Biochemist: The target is a DUF3558 domain-containing protein from Propionibacteriales: MPRRFTPAQRCVLTVAALLALTGCSADQPEPAPSTIGTQAEVCAARVDTVKADAVIDQPVADLHQLNTFTADSRAGECALVAADGGALLSVAVVHDAKGTKLSAELELLSTQENYSGTDTSGVTGEGITTTALVAIDAAYYVRVMGLGGTSDEQRSSALALAEDVAARTKPIK

The starting design is a 67-residue minibinder: SEERSRKLDNAVKKMEPLMRAMVKVAPKTLLNFLKRLMKDPENKALARKMYDRAKELAAEEAEAQAQ

Computed backbone of the complex, before any changes:
Amino acid sequence: MPRRFTPAQRCVLTVAALLALTGCSADQPEPAPSTIGTQAEVCAARVDTVKADAVIDQPVADLHQLNTFTADSRAGECALVAADGGALLSVAVVHDAKGTKLSAELELLSTQENYSGTDTSGVTGEGITTTALVAIDAAYYVRVMGLGGTSDEQRSSALALAEDVAARTKPIK
Amino acid sequence: SEERSRKLDNAVKKMEPLMRAMVKVAPKTLLNFLKRLMKDPENKALARKMYDRAKELAAEEAEAQAQ
């Protein structure tokens, strides 16, 4: 009985073509959201859940994560979002190859009343938003943005989270 | 008012880096977030302006990735 070749055998022939076409492709589907649950760390171990809770003053365990970090990536994005589609916490590591993006973002944040910062870090909040920026090195920085309010404690926590993400990112080559 | 509109434009400008980052990896998630934020009366005007800007950024990113 002739056996029709399985999808795996057709994938072998087209996998060679697909690997050539998709290996360097930028056309990736948007990541599916996944529920955090009881994990101590999220976003491929880039984000401590206790620190994240403190930024938004609510448990991240009840949120969905959209994450592009891997264990080996320096740059990436992670959003912790409510089920109805609102992002509550965004954590990014930005590749700033020319070294100009961080300073421009810090300058923009510095226009807010409660801004506190240095040449390489800053934290502020307005309305529902708390934002922290922290340099990792000359070419990368962390951005934390929480959408859970802006108390003194939330701003301190956002800076602490951004510093922790920076520390976790710095050893990655 | 003119002052309120200027404050909204400045707030959108401050949010642009987040929007640019999100449209590269999760444009649909960003747009859905902003649509839901529009349901909050205190944030409706800001969310509307951000939504309009995010659509522009998502379109620009989609065009750049197609090249």

Where do they meet?

Structural biologist: The binder's first helix lies against target Leu108, Thr111 and Gln112, and across strands carrying Ala79, Ser90, Arg143 and Met145. Its second helix reaches target Asp84 through Ala87, Ile128 and Leu147. Every structure and binding outcome here is computed rather than measured.

Biochemist: True or false: Lys7Arg with Ala11Val, in the first helix, would cost some binding.

Structural biologist: False; predicted binding improves greatly. Neither position had a steady partner. Now the binder shifts, both brush target Glu126, and Val11 also grazes target Thr129. Arginine suits an acidic neighbour and valine adds packing surface, but either could be responsible. This mutant becomes the baseline, our running best for comparisons.

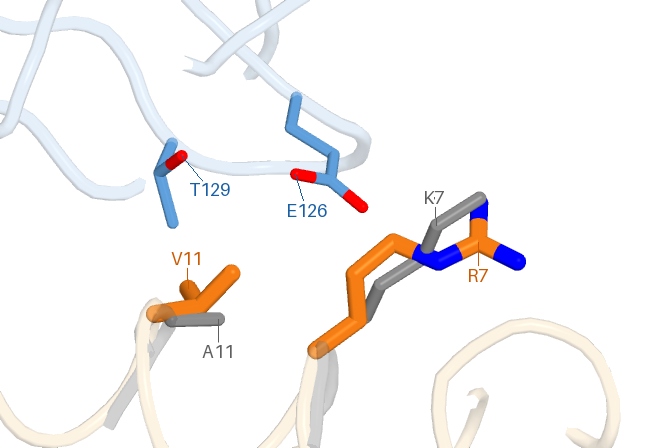
Lys7Arg and Ala11Val near target Glu126 and Thr129, with the old binder laid onto the new pose, old side chains gray, new ones orange and target residues blue. Only one of the repeated predictions is pictured each time, with dashes for its possible hydrogen bonds; some don't hold up in repeat predictions, and the text doesn't count them.

Biochemist: Can you determine whether binding rises after Leu8His, in the same helix?

Structural biologist: It is predicted to fall sharply, so Leu8 stays. Neither side chain has a steady target contact. Binder Lys14 loses its packing against target Leu108, but the contacts don't reveal why.

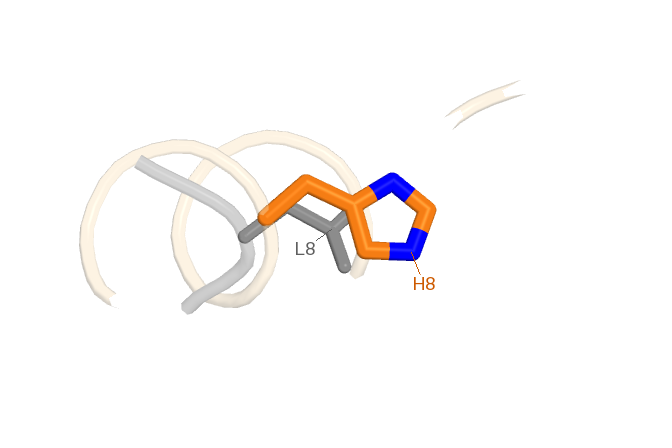
Leu8His, with no target residue near enough to draw.

Biochemist: Does Leu37Ser, in the second helix, strengthen the binder's hold?

Structural biologist: Yes, the modelled hold is much stronger. Leucine rested against target Ile128, which serine only skims. Meanwhile binder Asn43 reaches that isoleucine, and binder Leu18 and Leu30 pick up target Gly146 and Leu88, respectively. Removing the branched leucine may let the surrounding surfaces settle together. Ser37 joins the baseline.

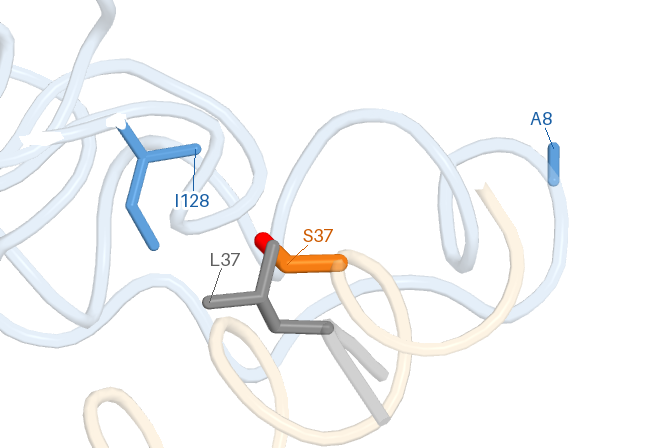
Leu37Ser with target Ala8 and Ile128.

Biochemist: True or false: Arg7Met with Lys14Ser, in the first helix, would weaken binding.

Structural biologist: False; predicted binding improves. Met7 packs against target Glu126, replacing the salt bridge Arg7 makes in the baseline, and binder Arg4 takes over that pairing. Ser14 keeps target Leu108 but gives up lysine's wider contacts, including hydrogen bonds to target Thr111 and Gln112. Binder Asn10 and Val11 gain packing nearby, which may compensate. Both mutations carry forward, with their separate contributions unknown.

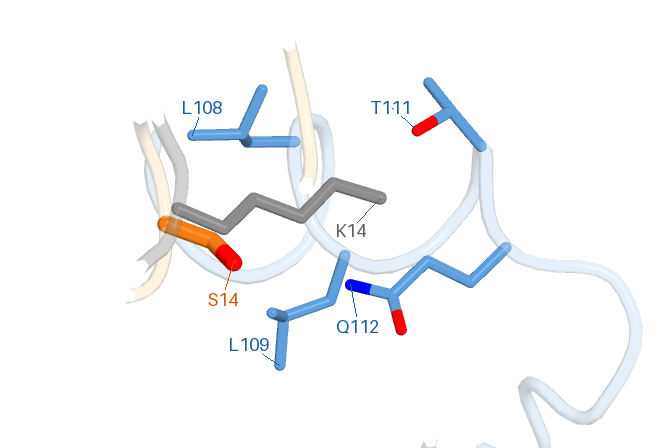
Lys14Ser with target Leu108, Leu109, Thr111 and Gln112.

Biochemist: Determine whether binding rises after Pro17Glu, further along that helix.

Structural biologist: No, the prediction stays flat. Proline lies against target Arg143 and Met145, while glutamate keeps only the arginine. Despite their opposite charges, no salt bridge appears. Pro17 stays.

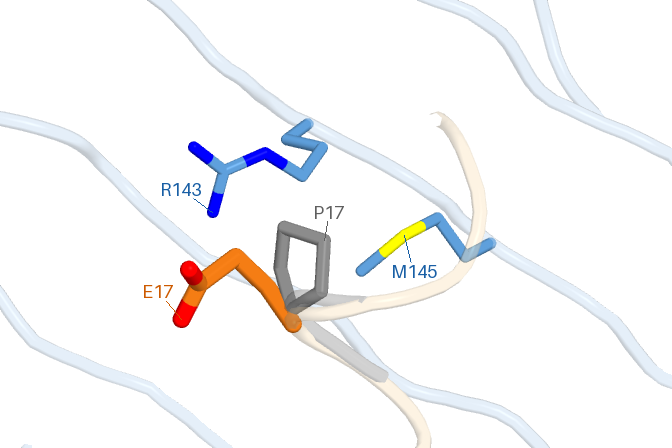
Pro17Glu beside target Arg143 and Met145.

Biochemist: Does Met7Arg, with Glu42Lys in the third helix, tighten the hold?

Structural biologist: No, computed binding stays roughly where it was. Arg7 regains the salt bridge to target Glu126 as binder Arg4 and Leu46 lose that residue, suggesting one arginine merely replaces the other. Position 42 has no steady partner either way. Neither mutation is kept.

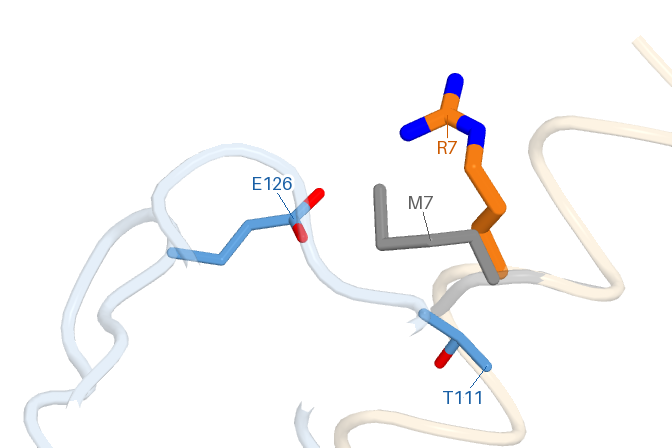
Met7Arg with target Thr111 and Glu126.

Biochemist: True or false: Lys13Arg, in the first helix, would cost binding.

Structural biologist: False; binding is predicted to hold. Both long, positive side chains lean on target Leu108, so the chemistry changes little. The baseline keeps lysine.

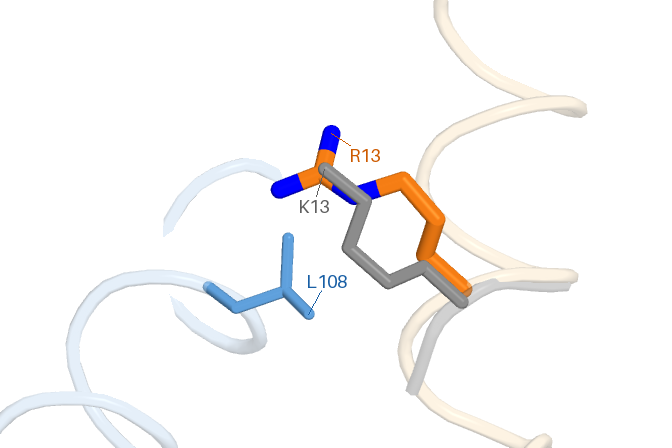
Lys13Arg beside target Leu108.

Biochemist: Does binding rise after Phe33Leu, in the second helix?

Structural biologist: No, it stays level in the model. Leucine retains target Gly86, Ala87 and Leu88 but lacks the ring's reach to Ile128 and Leu147. New contacts from binder Thr29 to target Gly85 and binder Met50 to target Thr129 may offset that. Phe33 remains.

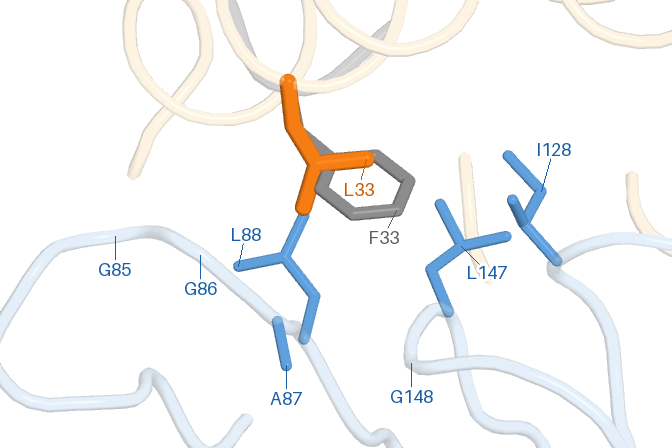
Phe33Leu among target Gly86, Ala87, Leu88, Ile128 and Leu147.

Biochemist: Do Phe33Tyr and Ser37Lys together strengthen the hold?

Structural biologist: No, expected binding is about the same. Tyrosine keeps the ring's contacts except target Ile128, which Lys37 touches as serine did. Position 37 apparently need not be tiny, perhaps because lysine can bend aside. The baseline stands.

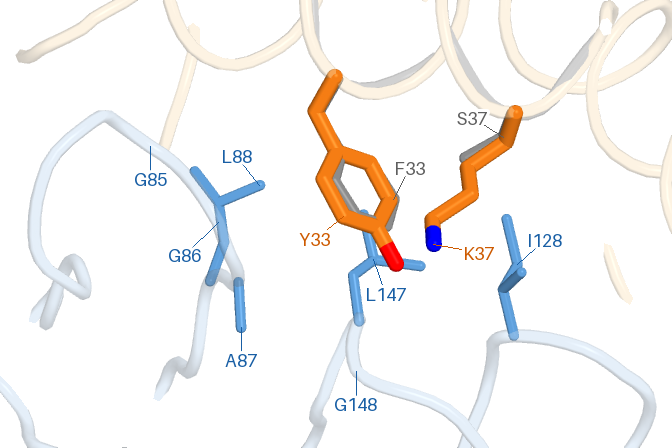
Phe33Tyr and Ser37Lys with target Gly86, Ala87, Leu88, Ile128 and Leu147.

Biochemist: True or false: Leu30Tyr in the second helix, with Leu46Val in the third, would cost binding.

Structural biologist: True, the predicted loss is large, and both leucines stay. Leu30 lightly touched target Leu88 and Leu147, whereas tyrosine just grazes target Gly85. The shorter Val46 loses target Glu126, and binder Ser37 loses target Ile128. Added bulk at one site or lost reach at the other could spoil the fit.

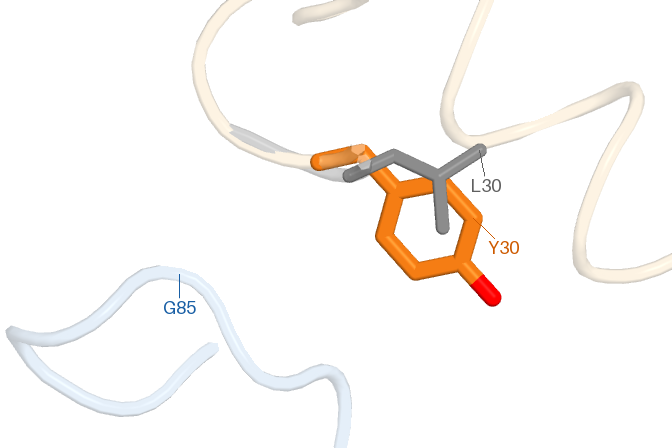
Leu30Tyr near target Gly85, with the old binder laid onto the new pose.

Biochemist: Determine whether binding rises after Arg4Glu and Arg36Gln, in the first and second helices.

Structural biologist: No, computed binding falls steeply. Glu4 loses the salt bridge to target Glu126 and carries a like charge. Gln36 trades arginine's hydrogen bond to the backbone of target Gly85 for a faint touch on Asp84. Either lost polar link could matter, and both arginines stay.

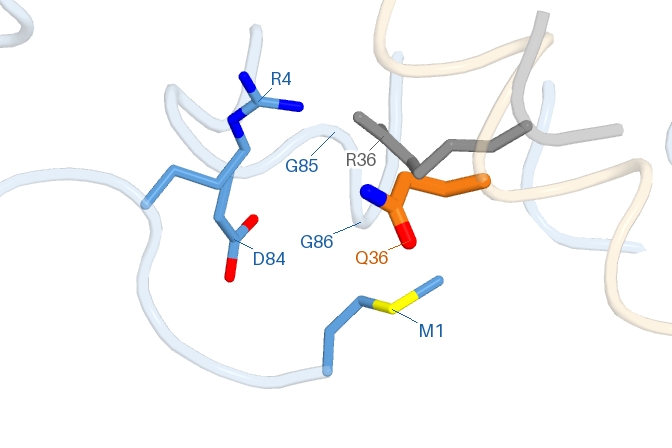
Arg36Gln with target Asp84, Gly85 and Gly86.

Biochemist: Does Ser14Asn with Met22Arg, both in the first helix, strengthen binding?

Structural biologist: No, it is predicted to be far weaker, and the pair is dropped. This mutant cannot be placed reliably, so its contacts are unknown. Ser14 touched target Leu108, and Met22 sat against target Ala79, Leu88 and Leu89. A charge on that greasy patch is a plausible problem, but asparagine may contribute.

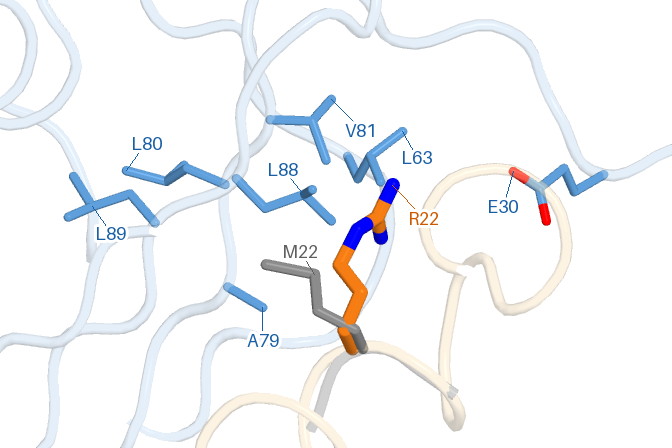
Met22Arg near target Ala79, Val81, Leu88 and Leu89, with the mutant laid onto the earlier design's pose.

Biochemist: True or false: Leu34Phe, in the second helix, would give up some binding.

Structural biologist: False; modelled binding is retained. Leucine only brushed target Ile128, while the ring packs against both Ile128 and Leu147, and binder Met50 gains target Thr129. The extra hydrophobic contact brings no clear benefit, so Leu34 stays.

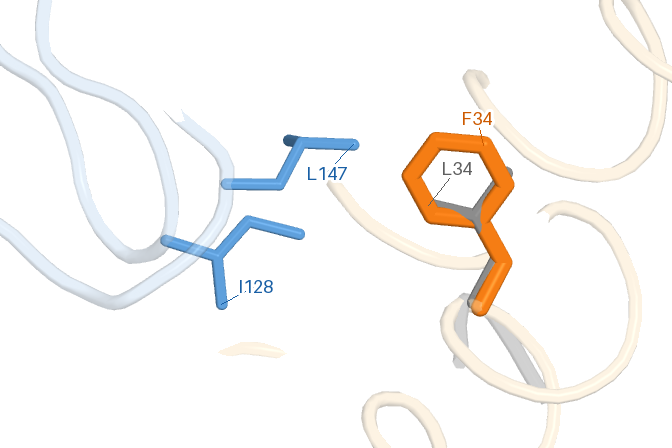
Leu34Phe beside target Ile128 and Leu147.

Biochemist: Does binding rise after Leu8Tyr, with Lys28Glu in the second helix?

Structural biologist: No, the prediction is flat. Tyrosine meets target Glu126 more fully than leucine did, and binder Leu18 gains target Leu89. Position 28 has no steady partner with either charge. Neither mutation carries forward.

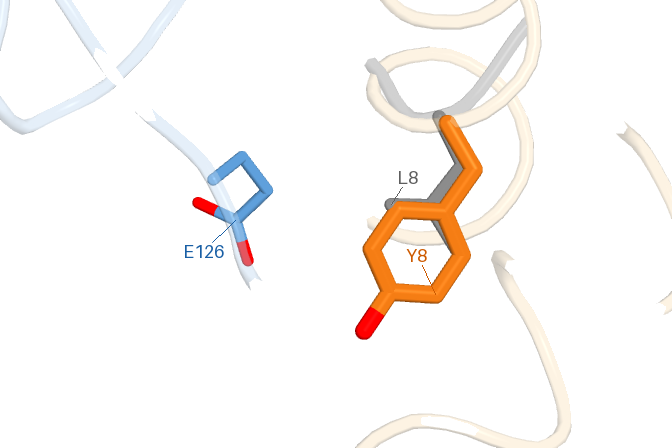
Leu8Tyr beside target Glu126.

Biochemist: Does Leu18Ser, in the first helix, strengthen the hold?

Structural biologist: No, predicted binding gets much weaker. Leucine spans target Ser90, Met145, Gly146 and Leu147. Serine hydrogen-bonds to that Ser90 and still touches Met145, but loses the other two, and neighbouring contacts rearrange. A small polar group apparently cannot replace hydrophobic coverage of these strands. Leu18 stays.

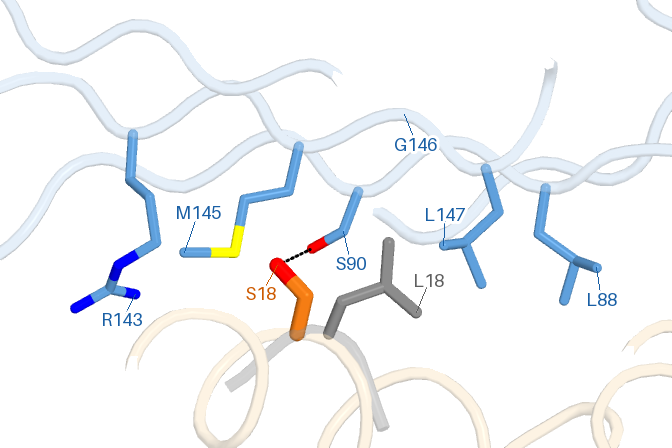
Leu18Ser with target Ser90, Met145, Gly146 and Leu147.

Biochemist: True or false: Val11Tyr with Met22Leu would cost binding.

Structural biologist: True, much of the computed binding is lost. Leu22 keeps target Leu88 but loses Ala79 and Leu89. Tyr11 retains valine's partners, target Gln112 and Glu126, yet binder Arg4, Met7 and Leu46 all lose that glutamate. Tyrosine may crowd them, or leucine may lack methionine's reach. The baseline is unchanged.

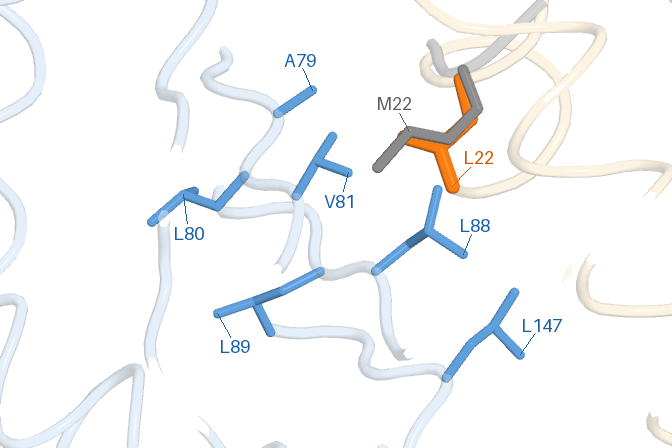
Met22Leu with target Ala79, Val81, Leu88 and Leu89.

Biochemist: Determine whether binding rises after Met22Phe with Phe33Lys.

Structural biologist: No, it is expected to stay level. Phe22 covers methionine's hydrophobic patch and adds target Val81. Lys33 loses target Ala87 and Ile128 but keeps Gly86, Leu88 and Leu147, hydrogen-bonding to the glycine's backbone. Its carbon chain may partly stand in for the ring. Neither is adopted.

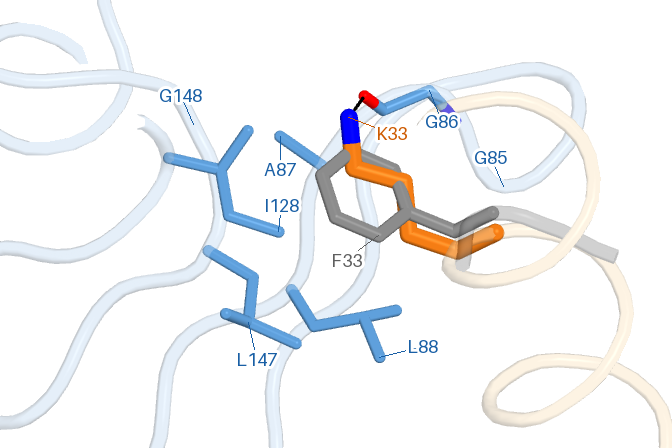
Phe33Lys among target Gly86, Ala87, Leu88, Ile128 and Leu147.

Biochemist: Does Leu8His strengthen the hold when paired with Pro27Arg, in the second helix?

Structural biologist: No, predicted binding hardly moves, so the baseline stands. His8 loses leucine's light touch on target Glu126, and position 27 has no steady contact before or after. Binder Asn10 and Ser14 gain hydrogen bonds to target Thr111 and Gln112. Histidine's earlier penalty may depend on the baseline, or Arg27 may offset it.

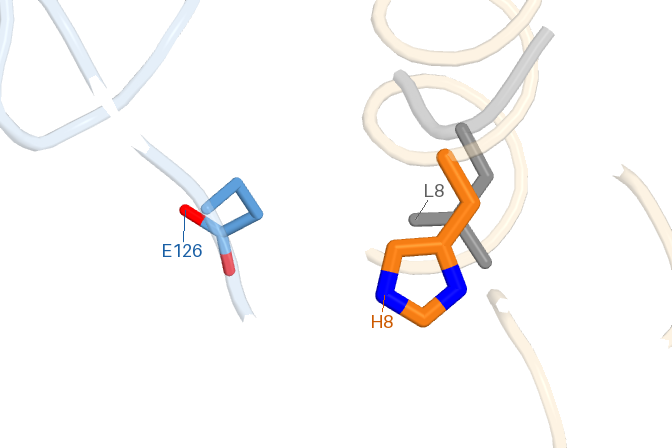
Leu8His near target Glu126.

Biochemist: True or false: Phe33Tyr, with Met50Glu in the third helix, would cost binding.

Structural biologist: True, the modelled loss is large. Glu50 loses methionine's contact with target Leu147, and the binder shifts, leaving Tyr33 against target Val12 and Leu147 and breaking binder Arg4's salt bridge. Tyrosine was tolerated alongside Lys37, so I suspect the charge facing a hydrophobic residue, though no mutant isolates it. Neither is kept.

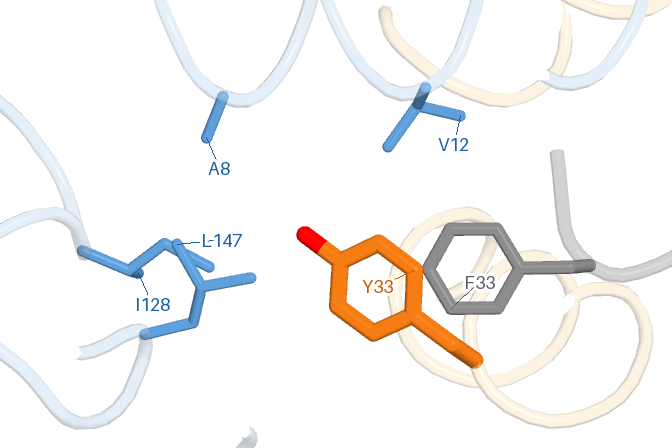
Phe33Tyr with target Ala8, Val12, Ile128 and Leu147, the old binder laid onto the new pose.

Biochemist: Which design ranks best overall?

Structural biologist: The one carrying Lys7Met, Ala11Val, Lys14Ser and Leu37Ser. Its interface is confidently modelled, and it is predicted to bind far better than the start: SEERSRMLDNVVKSMEPLMRAMVKVAPKTLLNFLKRSMKDPENKALARKMYDRAKELAAEEAEAQAQ

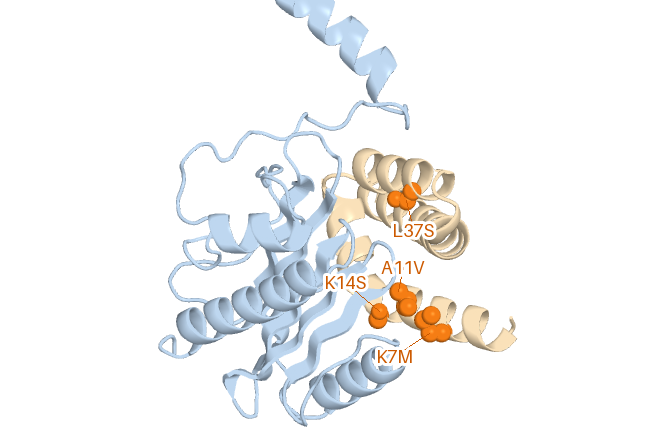
The whole final complex, with the target pale blue, the binder pale orange and side chains that differ from the start as orange spheres.

Biochemist: So what does this target want from a binder?

Structural biologist: The predictions favor hydrophobic coverage of its strands. Binder Leu18, over target Met145 and Leu147, has the clearest support. Paired mutations suggest methionine or phenylalanine at binder position 22, facing target Ala79, Leu88 and Leu89, and keeping binder Leu30, Leu46 and Met50.

Around that core, they favor an arginine paired with target Glu126, from binder position 4 or 7, along with binder Val11, Ser14 and Arg36, although that evidence also comes from pairs. Beside target Ile128, binder position 37 does much better with serine than leucine. Position 33 accepts several side chains with substantial carbon surface, depending on the accompanying mutation.

The predictions argue against a small polar residue at binder position 18 and, less certainly, against arginine or leucine at 22, glutamate at 4 or 50, and tyrosine at 11 or 30.